Substitutions in a minibinder against an archaeal elongation factor domain

The starting design was an 88-residue minibinder, modelled with two helices and a strand lying against an elongation factor EFG domain-containing protein from Candidatus Lokiarchaeota archaeon.

Target sequence: MILICIEFSPFGEMVEIDAQLVLLEPIYQTTIQIPPELIKKALNLLAKYQLKVNKVFQDNEYQTLIDFFMPVRYAMDFTEDIRNKTSGRAFWQNIFHSFQPVPSDIMDTIISDIRFRKGLSW

Starting binder sequence: DNVRFEKLSQDEQLAYLNSILAELKRFRQEIWDVMQEKRRRGEPVSKRLRGIYNFNFGSIMTVEFLKQQVRKGVKFRARFLRVPVDLH

This is the structural model for those sequences.
Amino acid sequence: MILICIEFSPFGEMVEIDAQLVLLEPIYQTTIQIPPELIKKALNLLAKYQLKVNKVFQDNEYQTLIDFFMPVRYAMDFTEDIRNKTSGRAFWQNIFHSFQPVPSDIMDTIISDIRFRKGLSW
Amino acid sequence: DNVRFEKLSQDEQLAYLNSILAELKRFRQEIWDVMQEKRRRGEPVSKRLRGIYNFNFGSIMTVEFLKQQVRKGVKFRARFLRVPVDLH
């Protein structure tokens, strides 16, 4: 497994600093299309993943759109869950949005299965 | 881990990122093969194994994005830390 640690300079300048590089993960902006009667199921699933809704929009009488941000590491499991919860009646689109720091609790879960400490030195 | 990515030329950075991408794609195939073997045996694919696959997919996307930043001339520091994982 390869961890990718990145530091961007906002002014395009490389500065040698004692500050740590941050482990980042990619974030999707996800849009789900579902029948309006399934909105509760979809929102309950987002809550299970601790995902916040950006926007809920009824596109027409047959379709509601839910827009939210999701770490890419959730995408396969979320996709499987939403397909199951909606009996295959959901459609979704994932678009790369940004990077965010990996949560420390997720790092601990990954690291606790692996005795690895020295590879994070700068 | 001893590579000082930010000291490389643009062409060297792209070549290095392409080598990282190749490693990630080989690992993706390795994880996938383990998952398919479990499915063929009727065994469940663990949350941990799916999590490793999903994280690896995110890393592939990250490298593709970094290649674009290098092509734009964006300067940044990066480290690529190899962490051994058990897929069983």

The binder's strand paired backbone to backbone with the target's first strand, from M1 to E7. Its second helix laid F55, F57, M61, T62 and F65 on a largely hydrophobic surface, while its first helix covered target M1 and I2. All structures and outcomes here were computed, with predicted interfaces deciding each comparison and nothing measured at the bench. Each trial modified the best design so far, called the template, and all substitutions were in the binder.

Trial 1 made R79L. This strand arginine had hydrogen-bonded through its backbone to target C5 and rested against target L21. The variant was predicted to bind less avidly than the template. It could not be placed reliably on the target. Leucine can make the same backbone bonds, so the loss probably involved arginine's reach or charge.

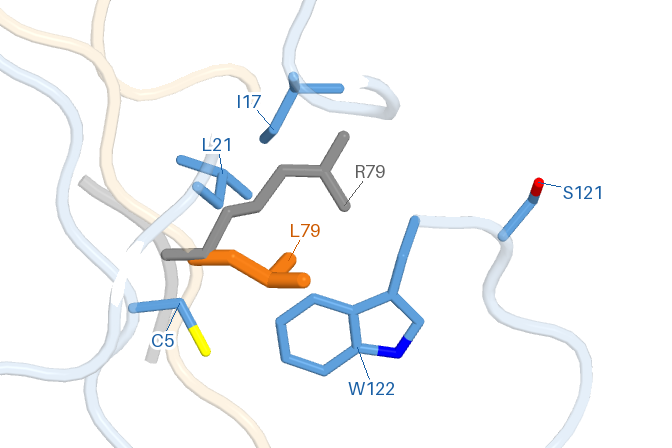
R79L near target C5, I17 and L21, with the old side chain gray, the new one orange and target residues blue. These views use one predicted model apiece and draw its polar contacts as dashes; the text goes by what most predictions agree on, which may be fewer bonds.

Trial 2 made L81A+R82F. L81 had paired with target L3 and touched G119 and L120, while R82 only grazed target M1, I2 and F116. Predicted affinity was essentially neither gained nor lost, and the template stayed. The binder shifted, with A81 pairing with target I4 and touching I6, and F82 lying on M1 and L3. The new packing may have offset the old.

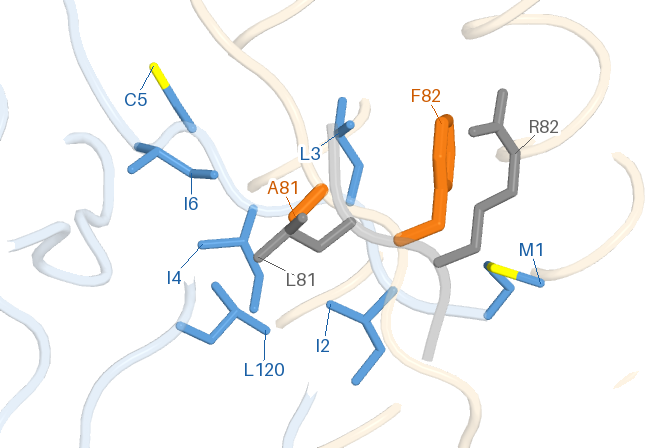
L81A+R82F beside target M1 to I6 and L120.

Trial 3 made R48E in the second helix, where the arginine had formed a salt bridge with target D113. The substitution was expected to weaken binding. No dependable binding arrangement emerged. Placing one carboxylate near another plausibly turned attraction into repulsion.

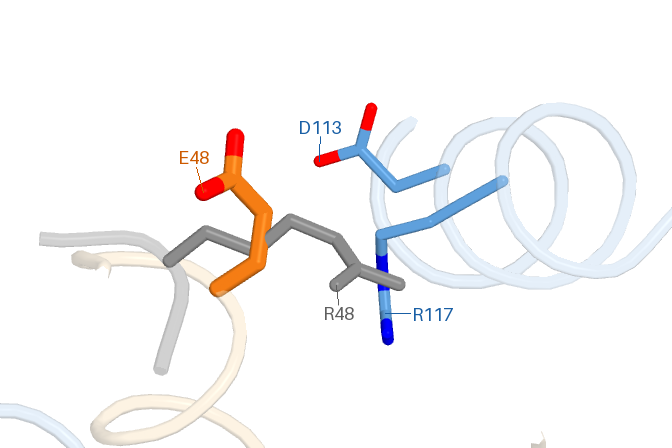
R48E with target D113 and R117.

Trial 4 made R48Q, replacing the same partner of target D113 with a neutral side chain. This binder underperformed the template in the prediction, and its placement was also uncertain. Since glutamine carries no repelling charge, losing the arginine itself seemed the simplest explanation for both results.

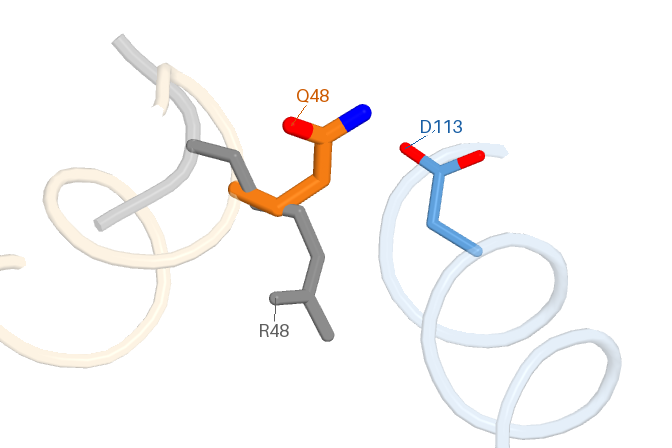
R48Q with target D113.

Trial 5 made A78M+V83L in the strand. A78 had only brushed target C5, whereas V83 had paired with target M1 and sat against L3, I114 and F116. The variant was predicted to bind less avidly, and the model could not settle on a position for it. Extra bulk may have disturbed the strand pairing, but neither substitution could be singled out.

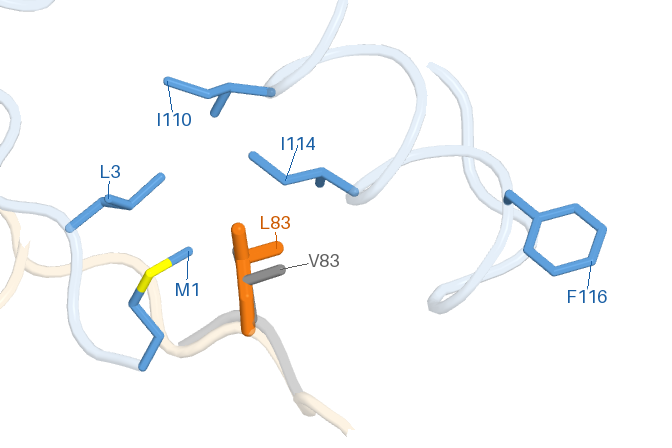
V83L among target M1, L3, I110, I114 and F116.

Trial 6 made F57E in the second helix, where the ring had lain against target V72. Predicted affinity was lost as a result. With no trustworthy complex to inspect, the likely reason was general chemistry: a carboxylate is costly to strip of water and gains little beside a valine.

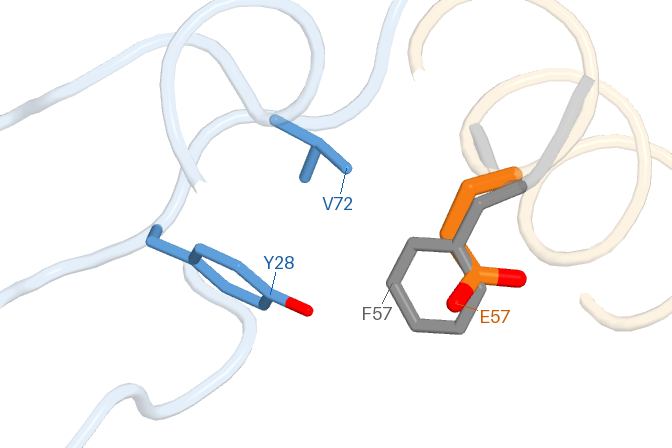
F57E near target Y28 and V72.

Trial 7 made R79P, returning to the arginine that paired with target C5 and touched L21. Binding was expected to be weaker, and no reliable placement was found. Proline lacks the backbone NH used in strand pairing, although the earlier leucine result suggested that removing arginine was already costly.

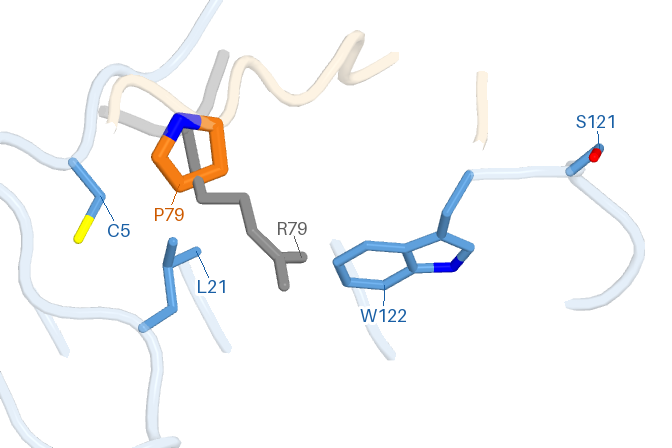
R79P near target C5, L21, S121 and W122.

Trial 8 made F80W. This strand phenylalanine had rested on target I2 and I4. The tryptophan variant fell short of the template in the prediction, with its position left unresolved. The larger ring may not have fitted the space above the paired strands.

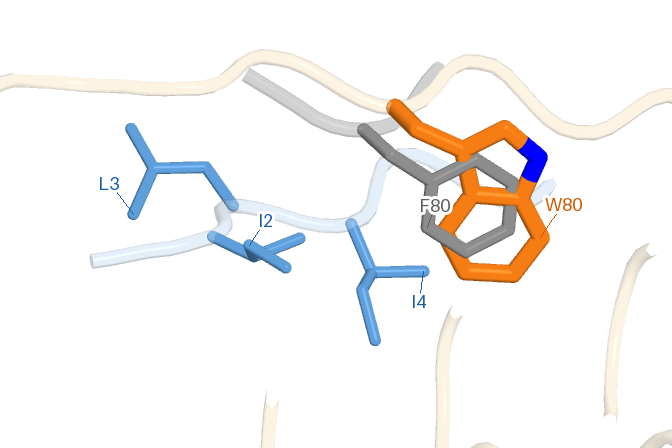
F80W beside target I2, L3 and I4.

Trial 9 made T62K in the second helix, where the threonine had contacted target I4 and F99. The variant was predicted to bind less avidly and had no well-defined place on the target. A long, charged side chain was probably hard to accommodate among these hydrophobic residues.

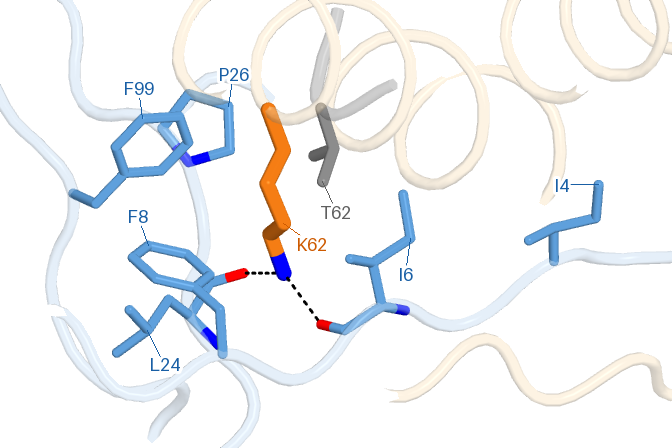
T62K with target I4, I6, P26 and F99.

Trial 10 made K47D in the second helix, at a lysine with no lasting contact with the target. The gain in predicted affinity was large, and this design became the template. D47 made no persistent contact either, but the binder shifted. Its I20 and E23 now met target I4, and its F27 met I2. The strand pairing slid by two residues, putting binder L81 opposite target C5. The contacts did not explain why this charge reversal helped.

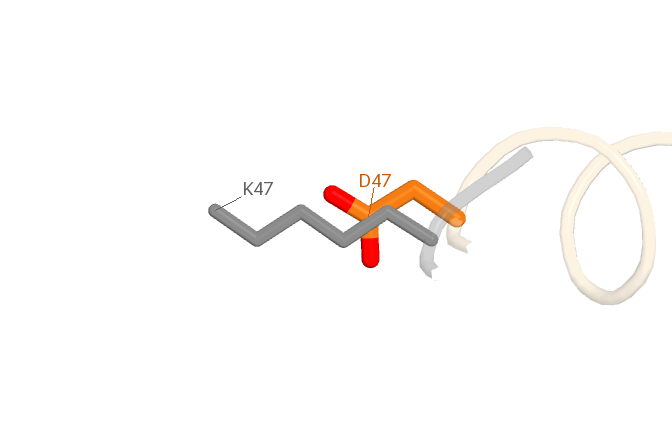
K47D, with no target residue close enough to be drawn.

Trial 11 made L81E. In the new template, the leucine had paired with target C5 and leaned on E7. The substitution was expected to make binding much weaker. The binder slid back toward its starting position, with E81 pairing with target L3 and touching L120. Repulsion from target E7 may have disfavored the shifted arrangement, a cost that would depend on where the strand sat.

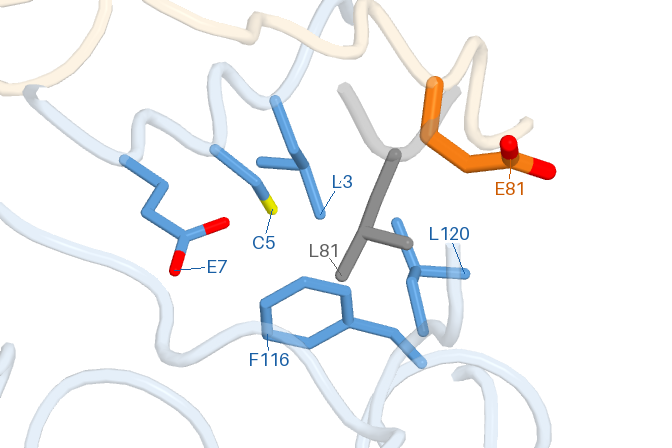
L81E with target L3, C5, E7, F116 and L120.

Trial 12 made G51F+V83L. G51, in the second helix, had no consistent target contact, and V83 had paired with target L3. This binder underperformed the template in the prediction. F51 reached target I106 and I110, while L83 paired with M1 and touched L3 and I114 as the binder moved back. Added hydrophobic contact was apparently not enough. Both variants containing V83L had now ranked lower, but it was never tested alone.

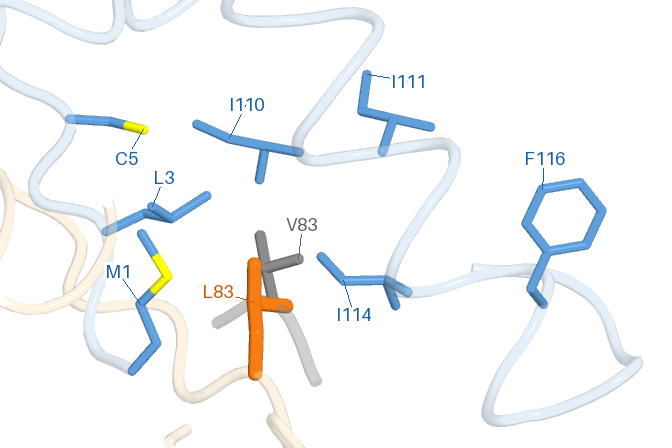
V83L among target M1, L3, I110, I114 and F116.

Trial 13 made F55L. This ring in the second helix had contacted target L3, C5, V102 and I110. The variant was predicted to bind far less avidly. L55 retained only L3, and binder F57 lost contact with target M76. A new salt bridge from binder R50 to target E80 did not compensate. Leucine was probably too small to span this hydrophobic patch.

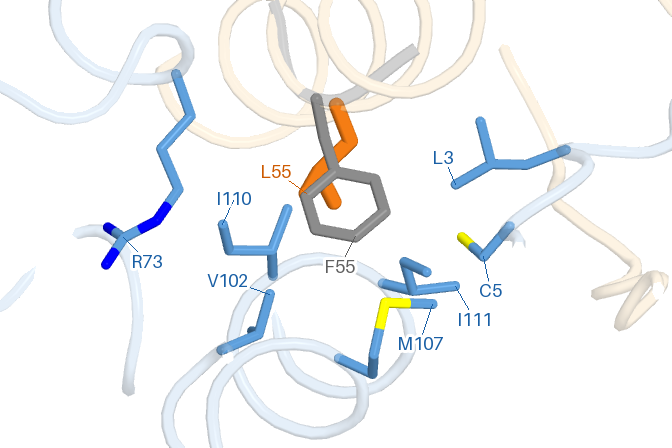
F55L with target L3, C5, V102 and I110.

Trial 14 made Q69M in the second helix, where the glutamine had touched target F11. Predicted affinity was gained, and the design, carrying K47D+Q69M, became the template. M69 lay against target F8, plausibly a good partner for a flexible, nonpolar side chain. The binder also moved, returning its I20, E23 and L24 to the region of target I2. The arrangement seen after K47D was therefore not required for a favorable prediction.

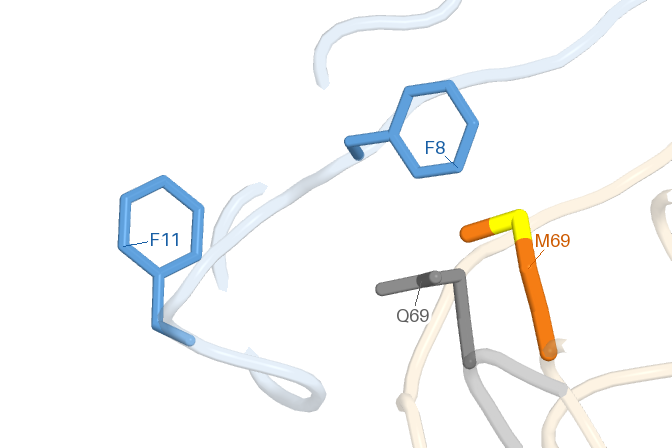
Q69M near target F8 and F11.

Trial 15 made M61V+L81E. M61, in the second helix, had touched target V72, and L81 now paired with target L3. The pair was expected to tighten binding, and both were carried into the template. V61 kept V72 and added target P26, and E81 preserved the backbone pairing, although binder F55 lost target M107. Valine may have fitted more snugly, and position 81 no longer started beside target E7, which might explain the contrast with trial 11. Neither substitution could be credited alone.

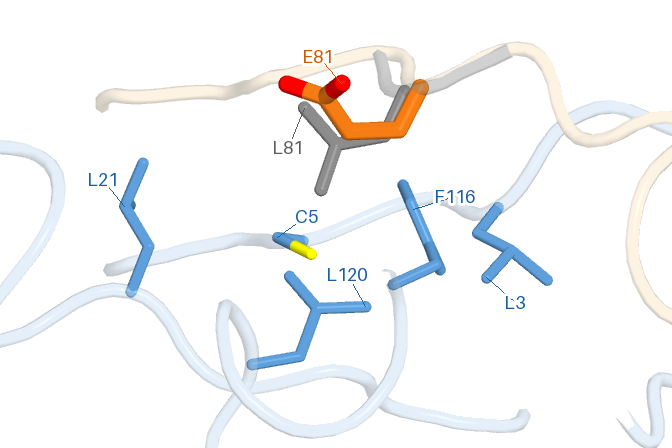
L81E with target L3, C5, L21, F116 and L120.

Trial 16 made F27L+Y53H. F27, in the first helix, had rested on target M1, and Y53, in the second, on target M76. The variant fell behind the template in the prediction. Both contacts survived, but binder R48 lost a hydrogen bond to the backbone of target I110. That loss, or thinner coverage of the methionines by smaller side chains, may have been responsible.

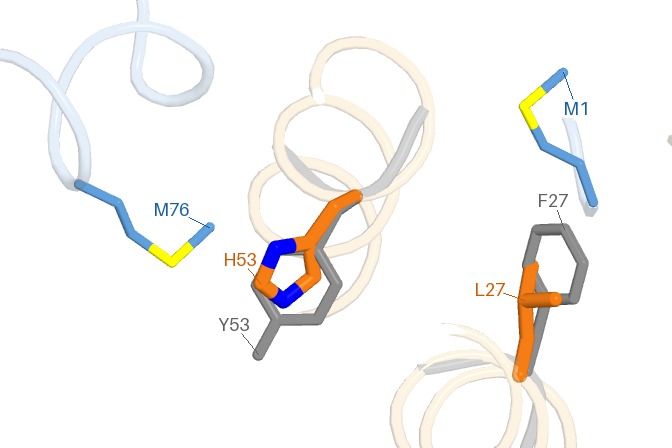
F27L+Y53H with target M1 and M76.

The best design was the one from trial 15, carrying K47D+M61V+Q69M+L81E. Its interface was modelled with confidence, and it was predicted to bind far better than the starting design.

Final binder sequence: DNVRFEKLSQDEQLAYLNSILAELKRFRQEIWDVMQEKRRRGEPVSDRLRGIYNFNFGSIVTVEFLKQMVRKGVKFRARFERVPVDLH

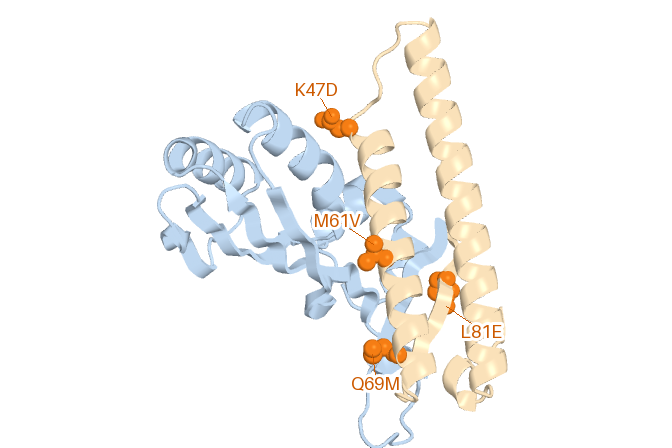
The final complex, with the target pale blue, the binder pale orange and the side chains that differ from the start as orange spheres.

For this target, the predictions favored a binder strand paired with target M1, L3, C5 and E7 through binder positions 83, 81, 79 and 77. Arginine suited position 79 and phenylalanine position 80. The best side chain at 81 depended on context. Alongside the strand, they favored hydrophobic packing from the second helix: a large ring at 55 over target L3, V102 and I110, phenylalanine at 57 against V72, and compact, uncharged residues at 61 and 62. Binder F65 covered target F96 and F99 but was never varied.

The predictions also favored arginine at 48, aspartate at 47 and methionine at 69, although M69 had no clear target contact in the final model. They argued against charge at 57 or 62, leucine or proline at 79, a larger ring at 80 and shrinking F55. More tentatively, because these came in pairs, they argued against enlarging V83 or trimming the rings at 27 and 53.